The target was a bacterial protein annotated as a putative zinc ribbon domain-containing protein. Its binding site combined a largely hydrophobic, aromatic-rich helical surface with an N-terminal loop and several lysines.

Target sequence: MEKAYKNCQSCGMPLKKDEKGGGSNADGTLSKMYCSHCYAGGKFLQPDITAVQMQGFVKGKLKEMGFPGFVAGWFSKGIPKLERWKNG

Starting minibinder, 74 residues: GFREIFEMIIDFMSDDMAEELKKLFDKVMKKGLSKKEVQNELDKIRDKFKDEYLDVDFMINIMKGFFDYVVDNQ

Backbone model:
Amino acid sequence: MEKAYKNCQSCGMPLKKDEKGGGSNADGTLSKMYCSHCYAGGKFLQPDITAVQMQGFVKGKLKEMGFPGFVAGWFSKGIPKLERWKNG
Amino acid sequence: GFREIFEMIIDFMSDDMAEELKKLFDKVMKKGLSKKEVQNELDKIRDKFKDEYLDVDFMINIMKGFFDYVVDNQ
């Protein structure tokens, strides 16, 4: 019935893999859009970073997880289109 | 190889979407589809899941990159 986001709309990582089940909203409920590494208390934990900086962080994280660099590049290329970044 | 990379990417997806992409991967490896044929199949998968998966294009675009890579390197 209700559509859902499956990947964090800030960093692109799968929400199902988030150890806390999602970031936290201001009222204490779990975010349906953002993971716990990006979002808490209804606010982004790094509010001043740019989409380009997020692309670099995610690419580095994926390489650390064992993804080849060109594959990590495909993930990072999608980041500017995520809800946090696509309208500024 | 291609399968190892595919399995790493597919781990990021829902089981239902992953099953459709596994069928496409097997078809590409067995028959050697063109990029256009791959795009057509990805469009079918995207359309199947677009009503339940708000950010379906994020993963579809990654899989397009992967399958284009496979087609270019077979």
């Amino acid at each position: 019935m209700e559509k859902a986001y499956k990947n964090c709309q800030s960093c692109g990582m799968p929400l199902k893999k988030d150890e806390k089940g999602g970031g936290s909203n201001a009222d204490g409920t779990l975010s349906k859009m953002y993971c716990s590494h990006c979002y808490a208390g209804g606010k982004f934990l790094q509010p001043d970073i740019t989409a380009v900086q997020m692309q670099g962080f995610v690419k580095g994280k994926l390489k650390e997880m064992g993804f080849p660099g060109f594959v990590a590049g495909w993930f990072s290329k999608g980041i500017p289109k995520l809800e946090r970044w696509k309208n500024g | 190889g291609f399968r190892e990379i595919f399995e790493m990417i597919i781990d990021f997806m829902s089981d239902d979407m992953a099953e459709e992409l596994k069928k496409l991967f097997d078809k590409v490896m067995k028959k050697g589809l063109s990029k256009k044929e791959v795009q057509n199949e990805l469009d079918k998968i995207r359309d199947k899941f677009k009503d339940e998966y708000l950010d379906v294009d994020f993963m579809i675009n990654i899989m397009k990159g992967f399958f284009d890579y496979v087609v270019d390197n077979q």

All structures and binding effects here were predicted by computer, not measured in a lab. Each variant was built on and compared with the best design so far, the template.

## Variant 1: M8E, I62L

With M8E and I62L, the predicted complex seemed more loosely bound. Binder Met8 had rested on target Gly66 and Phe67, while glutamate kept only Phe67, perhaps suiting that nonpolar edge poorly. Binder Leu62 still met target Trp74 and Phe75. Neither edit was tested alone, and the starting design remained the template.

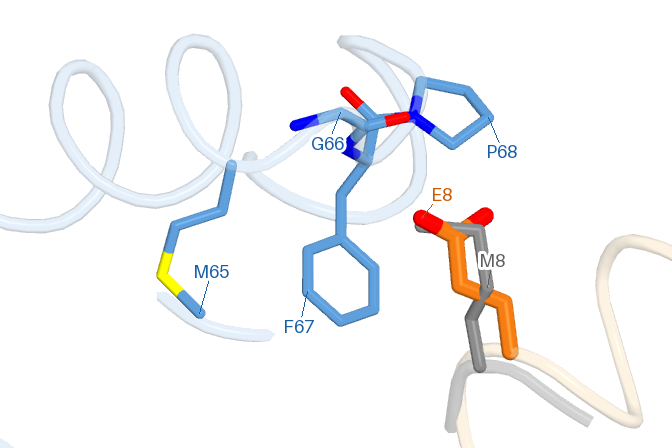
M8E near target Met65, Gly66, Phe67 and Pro68, with the old side chain gray, the new one orange and target residues blue. These views use one predicted model apiece and draw its polar contacts as dashes; the text counts only contacts that most of the models share.

## Variant 2: D11K, E52K

D11K with E52K pushed predicted binding downward, so both were dropped. Binder Asp11 had formed a salt bridge with target Lys17, which a like-charged lysine could not replace. Binder position 52 kept its backbone hydrogen bond to target Ala4.

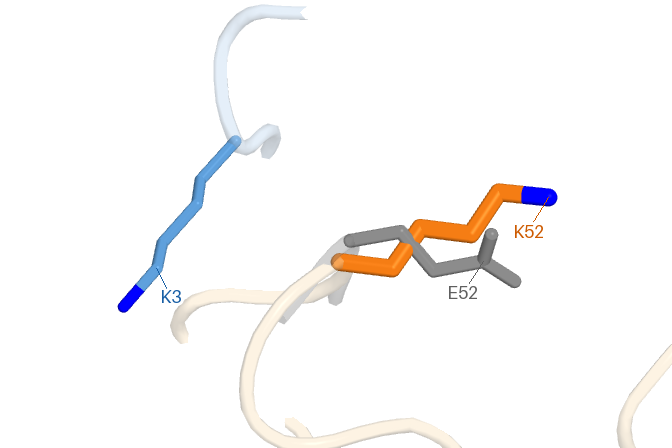
E52K beside target Lys3.

## Variant 3: D11E, E52K

D11E with E52K was predicted to weaken binding and was discarded. Binder Glu11 preserved the bridge to target Lys17, so losing that bridge could not explain both this result and the last. Binder Phe12 slipped off target Met65 in both variants, and here off Leu62 too, which may have mattered more.

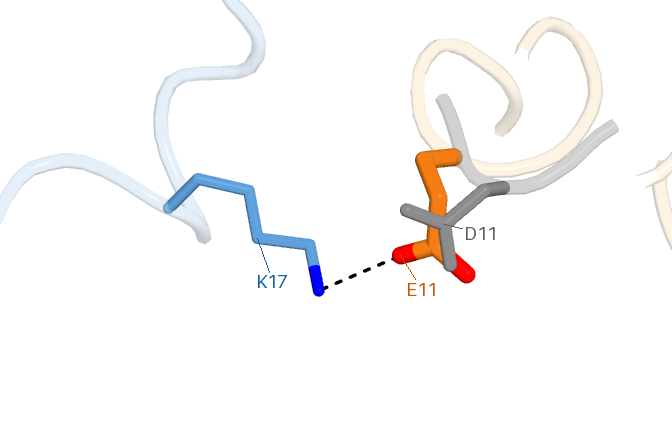
D11E beside target Lys17.

## Variant 4: F12I, D51E, L54K

The modelled fit with F12I, D51E and L54K was likely worse than the template's, which stayed. Binder Phe12 had nestled among target Met13, Pro14, Leu62, Met65, Phe67 and Phe75. The smaller isoleucine reached only Pro14 and Phe75, plausibly underfilling the pocket. Binder Lys54 kept leucine's contacts and added a salt bridge to target Glu2, while binder position 51 stayed peripheral.

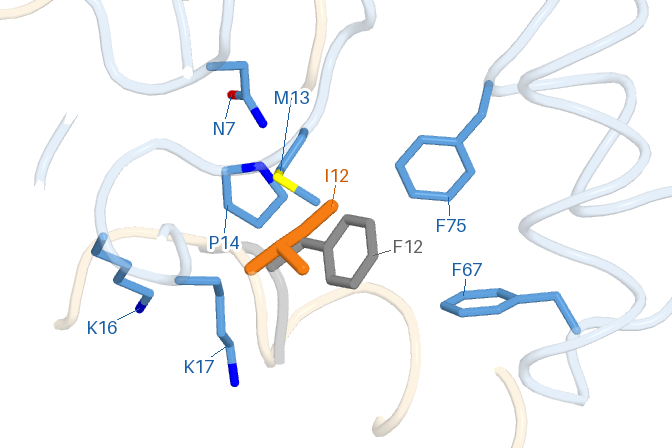
F12I among target Asn7, Met13, Pro14, Lys16, Lys17, Phe67 and Phe75.

## Variant 5: F12Y, D51N

The F12Y and D51N changes helped predicted binding and became the template. Tyrosine kept an aromatic ring in the pocket, retaining all of phenylalanine's partners except target Met13. Binder Asn51 only grazed target Lys3, as aspartate had. Elsewhere, binder Asp16 gained a salt bridge to target Lys6 while binder Asp11 lost its own, leaving no obvious cause for the gain.

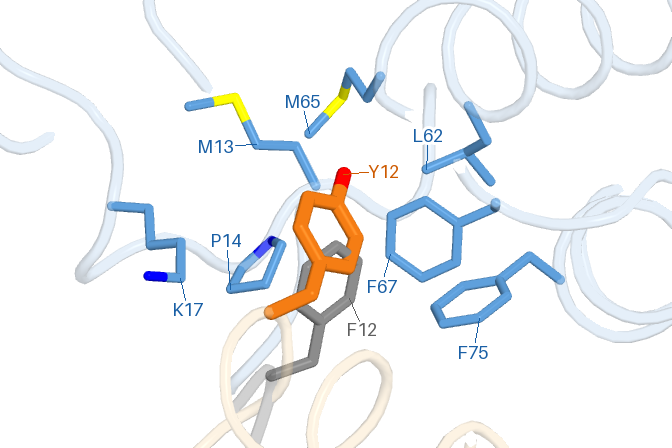
F12Y among target Met13, Pro14, Lys17, Leu62, Met65, Phe67 and Phe75.

## Variant 6: L54A, F66K

With L54A and F66K, binding dropped sharply, per the model, and the template stood. Binder Leu54 had lain along target Lys3, Ala4 and Tyr5, and binder Phe66 against target Trp74. Stripping hydrophobic bulk from both places probably hurt, but the variant could not be placed reliably, so its contacts were unknown.

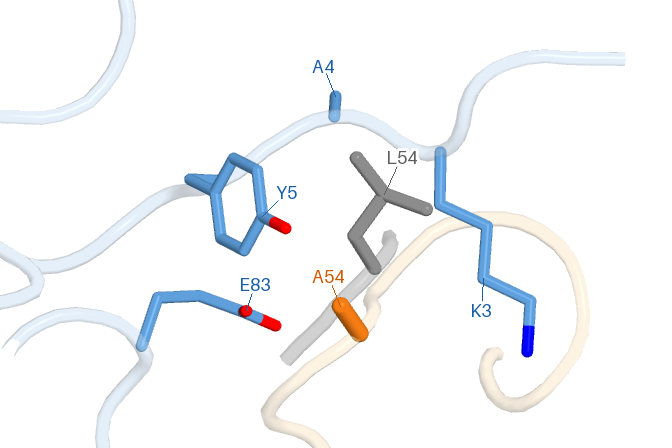
L54A near target Lys3, Ala4, Tyr5 and Glu83.

## Variant 7: M8R, M59D, G65D

With M8R, M59D and G65D, the modelled complex seemed more tightly bound, and all three were carried forward. Binder Arg8 kept methionine's contact with target Phe67 and hydrogen-bonded to the backbone of target Met65 and Gly66. Binder Asp59, replacing a methionine that had no stable partner in the template, paired with target Lys6 and hydrogen-bonded to Asn7. Binder Asp65 reached target Trp74 and formed a salt bridge with Lys77, beyond glycine's reach. Any of these might have contributed.

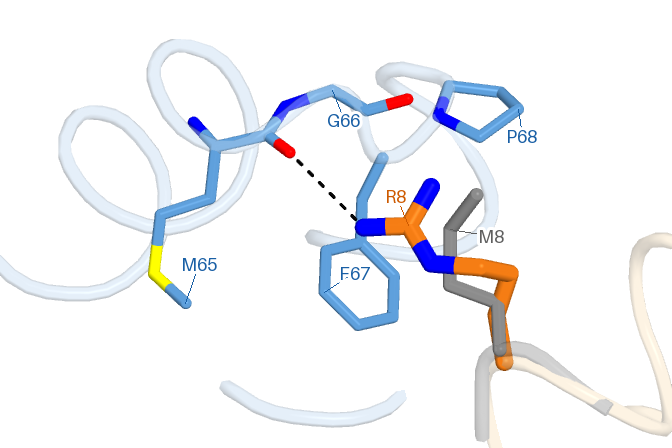
M8R near target Met65, Gly66, Phe67 and Pro68.

## Variant 8: E52R, Y69L

E52R with Y69L moved predicted binding essentially nowhere, and neither was kept. Binder position 52 held target Ala4 through its backbone, which survived the charge reversal. Binder Leu69 covered target Phe70 and Trp74 as tyrosine had, suggesting that a ring was optional there.

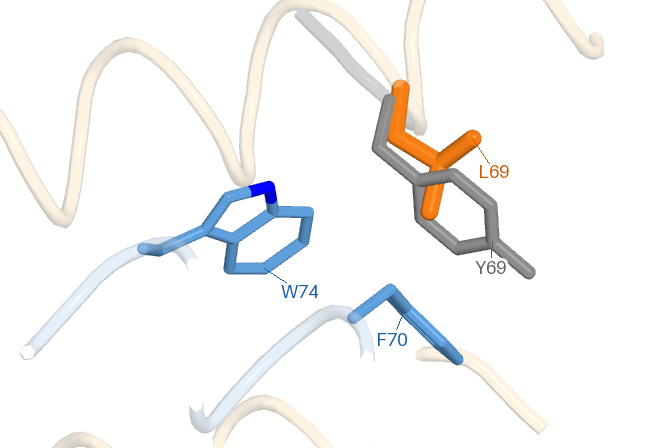
Y69L against target Phe70 and Trp74.

## Variant 9: Y12F, E52K

Y12F with E52K was predicted to strengthen binding, giving a new template. The restored binder Phe12 added target Met13 and Met65 to tyrosine's contacts, perhaps fitting the greasy pocket better without a hydroxyl. Binder Lys52 kept the backbone bond to target Ala4. E52K had also appeared in two weaker variants, so its own effect remained unclear.

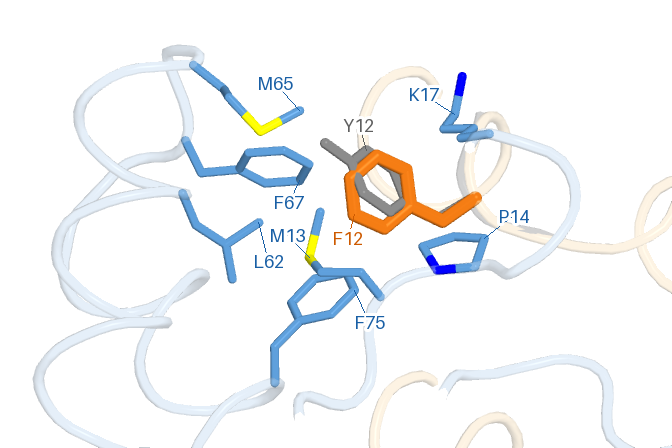
Y12F among target Met13, Pro14, Lys17, Leu62, Met65, Phe67 and Phe75.

## Variant 10: R8K, N40K, N51D

The computed fit with R8K, N40K and N51D was about equal to the template's, so they were left out. Binder Lys8 lost arginine's hydrogen bond to target Met65 but still lay on Gly66 and Phe67, suggesting that the bond was dispensable. Binder positions 40 and 51 made little or no contact either way.

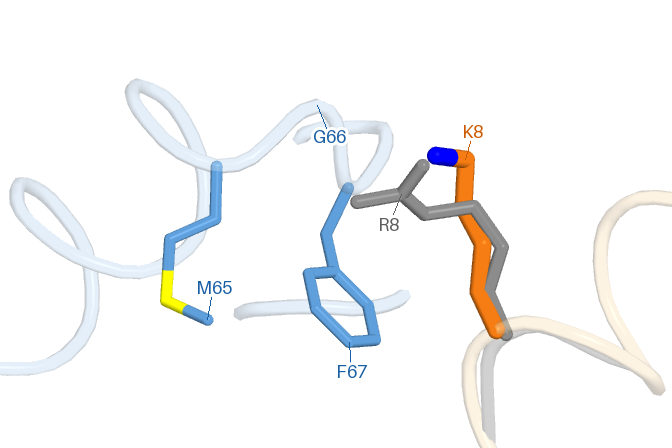
R8K beside target Met65, Gly66 and Phe67.

## Variant 11: I62R, D65A

The I62R and D65A changes hurt predicted binding and were set aside. Binder Arg62 gained hydrogen bonds to the backbone of target Gly12 and Phe75 but gave up isoleucine's contact with Trp74. Binder Ala65 lost the bridge to target Lys77. That loss, or a charge placed against the aromatic patch, could have been responsible.

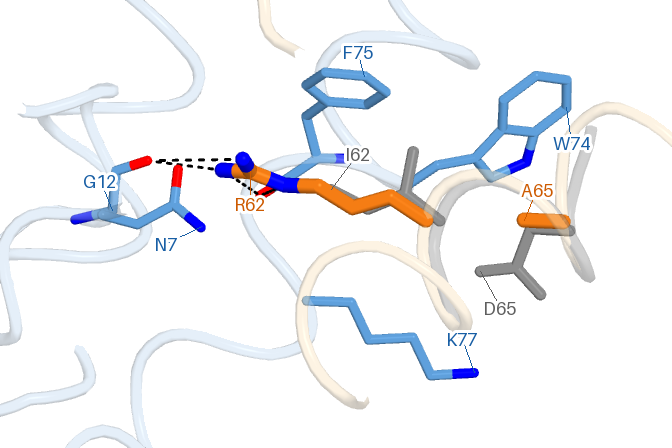
I62R and D65A near target Asn7, Gly12, Trp74, Phe75 and Lys77.

## Variant 12: K50E, N51D

With K50E and N51D, binding held steady, per the model, and so did the template. Binder Glu50 picked up a backbone hydrogen bond with target Lys3, while binder position 51 still only brushed it. Neither new acid formed a salt bridge with that lysine.

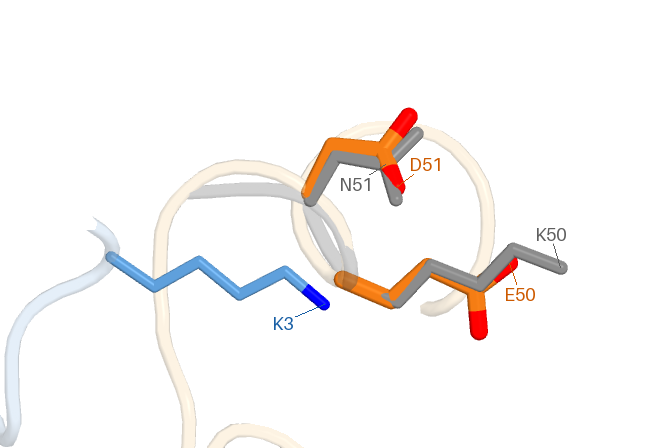
K50E and N51D beside target Lys3.

## Variant 13: D11G, F58Y

With D11G and F58Y, the predicted complex seemed just as tightly bound, and neither edit was adopted. Binder Gly11 lost the bridge to target Lys17. Binder Tyr58 kept phenylalanine's contacts with target Asn7, Gly12, Gly78 and Leu82 and added a hydrogen bond to the Phe75 backbone. Both effects may have been small, or they may have cancelled.

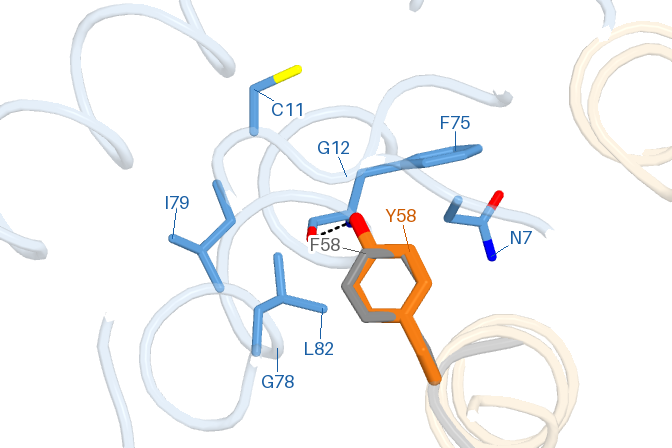
F58Y among target Asn7, Cys11, Gly12, Phe75, Gly78, Ile79 and Leu82.

## Variant 14: N51Q, D59L

N51Q with D59L pushed predicted binding far downward, and both were rejected. Leucine could make neither binder Asp59's salt bridge to target Lys6 nor its hydrogen bond to Asn7. Binder Phe12 also lost target Lys17 and Met65. Since binder position 51 stayed marginal, D59L was the likelier cause.

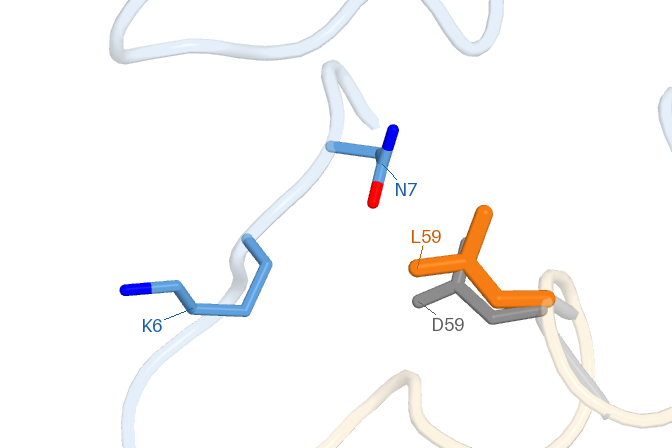
D59L beside target Lys6 and Asn7.

## Variant 15: S14E, N51T, D65E

S14E, N51T and D65E were predicted to leave binding about unchanged and were not retained. Binder Glu65 preserved aspartate's contacts with target Trp74 and Lys77, so either acid seemed to serve. Binder Glu14 settled against target Lys6 as binder Met17 left it, and binder Thr51 remained on the fringe.

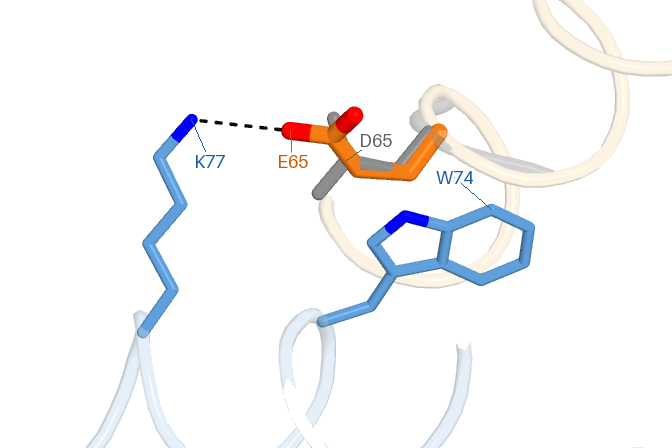
D65E against target Trp74 and Lys77.

## Variant 16: K52D, D65G

The modelled fit with K52D and D65G was likely worse than the template's, which was kept. Binder Asp52 maintained the backbone bond to target Ala4, but binder Gly65 lost the bridge to target Lys77 and most contact with Trp74. Glycine also tends to destabilize helices. Alongside the D65A variant, this pointed toward an acid at position 65.

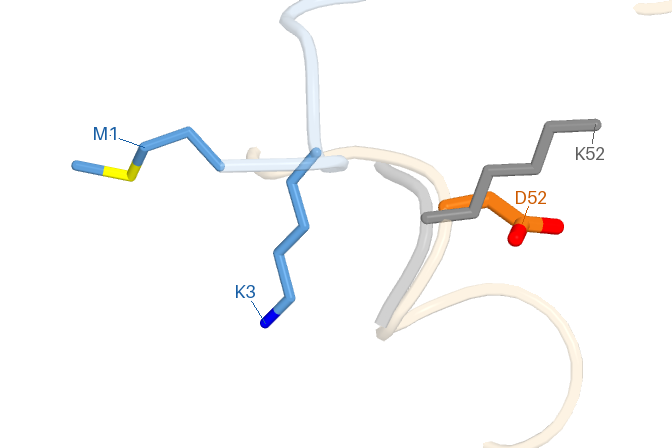
K52D near target Met1 and Lys3.

## Variant 17: Y53D, L54E, D59E

The Y53D, L54E and D59E changes hurt predicted binding badly and were dropped. Binder Asp53 and Glu54 kept the old contacts along target Lys3 to Lys6, but replaced hydrophobic surface with charge. The longer binder Glu59 still bonded to target Asn7 yet missed the bridge to Lys6. Poor reach or crowding among the acids might have explained the fall.

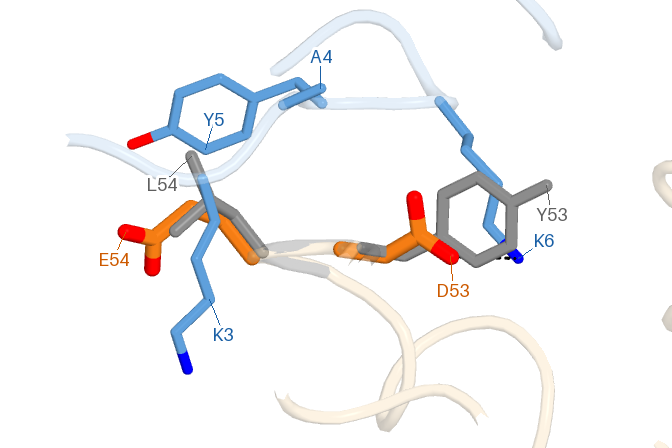
L54E and Y53D along target Lys3, Ala4, Tyr5 and Lys6.

## What the predictions favored

The best design was variant 9, which carried M8R, D51N, E52K, M59D and G65D. It was predicted to bind far better than the start, with a confidently modelled interface.

Final sequence: GFREIFERIIDFMSDDMAEELKKLFDKVMKKGLSKKEVQNELDKIRDKFKNKYLDVDFDINIMKDFFDYVVDNQ

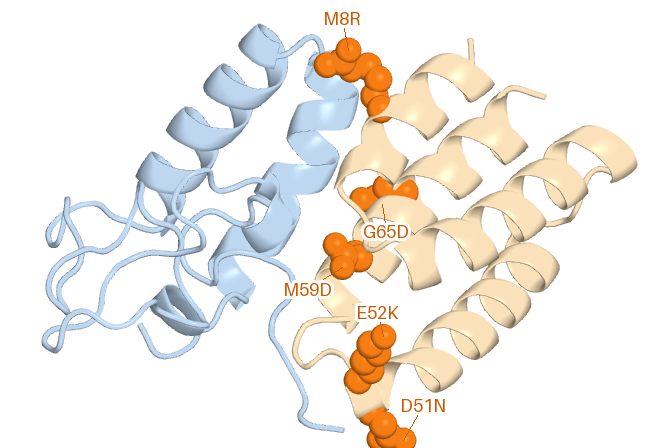
The final complex, with the target pale blue, the binder pale orange and side chains that differ from the start as orange spheres.

Edits always came in groups, so these preferences were inferred. The predictions favored an aromatic ring at binder position 12, in the pocket around target Pro14, Leu62, Phe67 and Phe75. Binder Ile9, Ile62, Phe66 and Tyr69 covered the hydrophobic surface around target Trp74, with an aromatic at binder position 58 alongside. Binder Lys52, Leu54 and Asp55 held the target's N-terminal loop, partly through backbone hydrogen bonds.

Around that core, the predictions favored aspartate at binder position 59 for target Lys6 and Asn7, either acid at 65 for target Lys77, and arginine or lysine at 8 over target Phe67. Binder position 51 seemed tolerant. They argued against shrinking binder Phe12 or Leu54, putting charges at binder positions 53, 54, 62 or 66, removing the acid at 65, and above all replacing Asp59.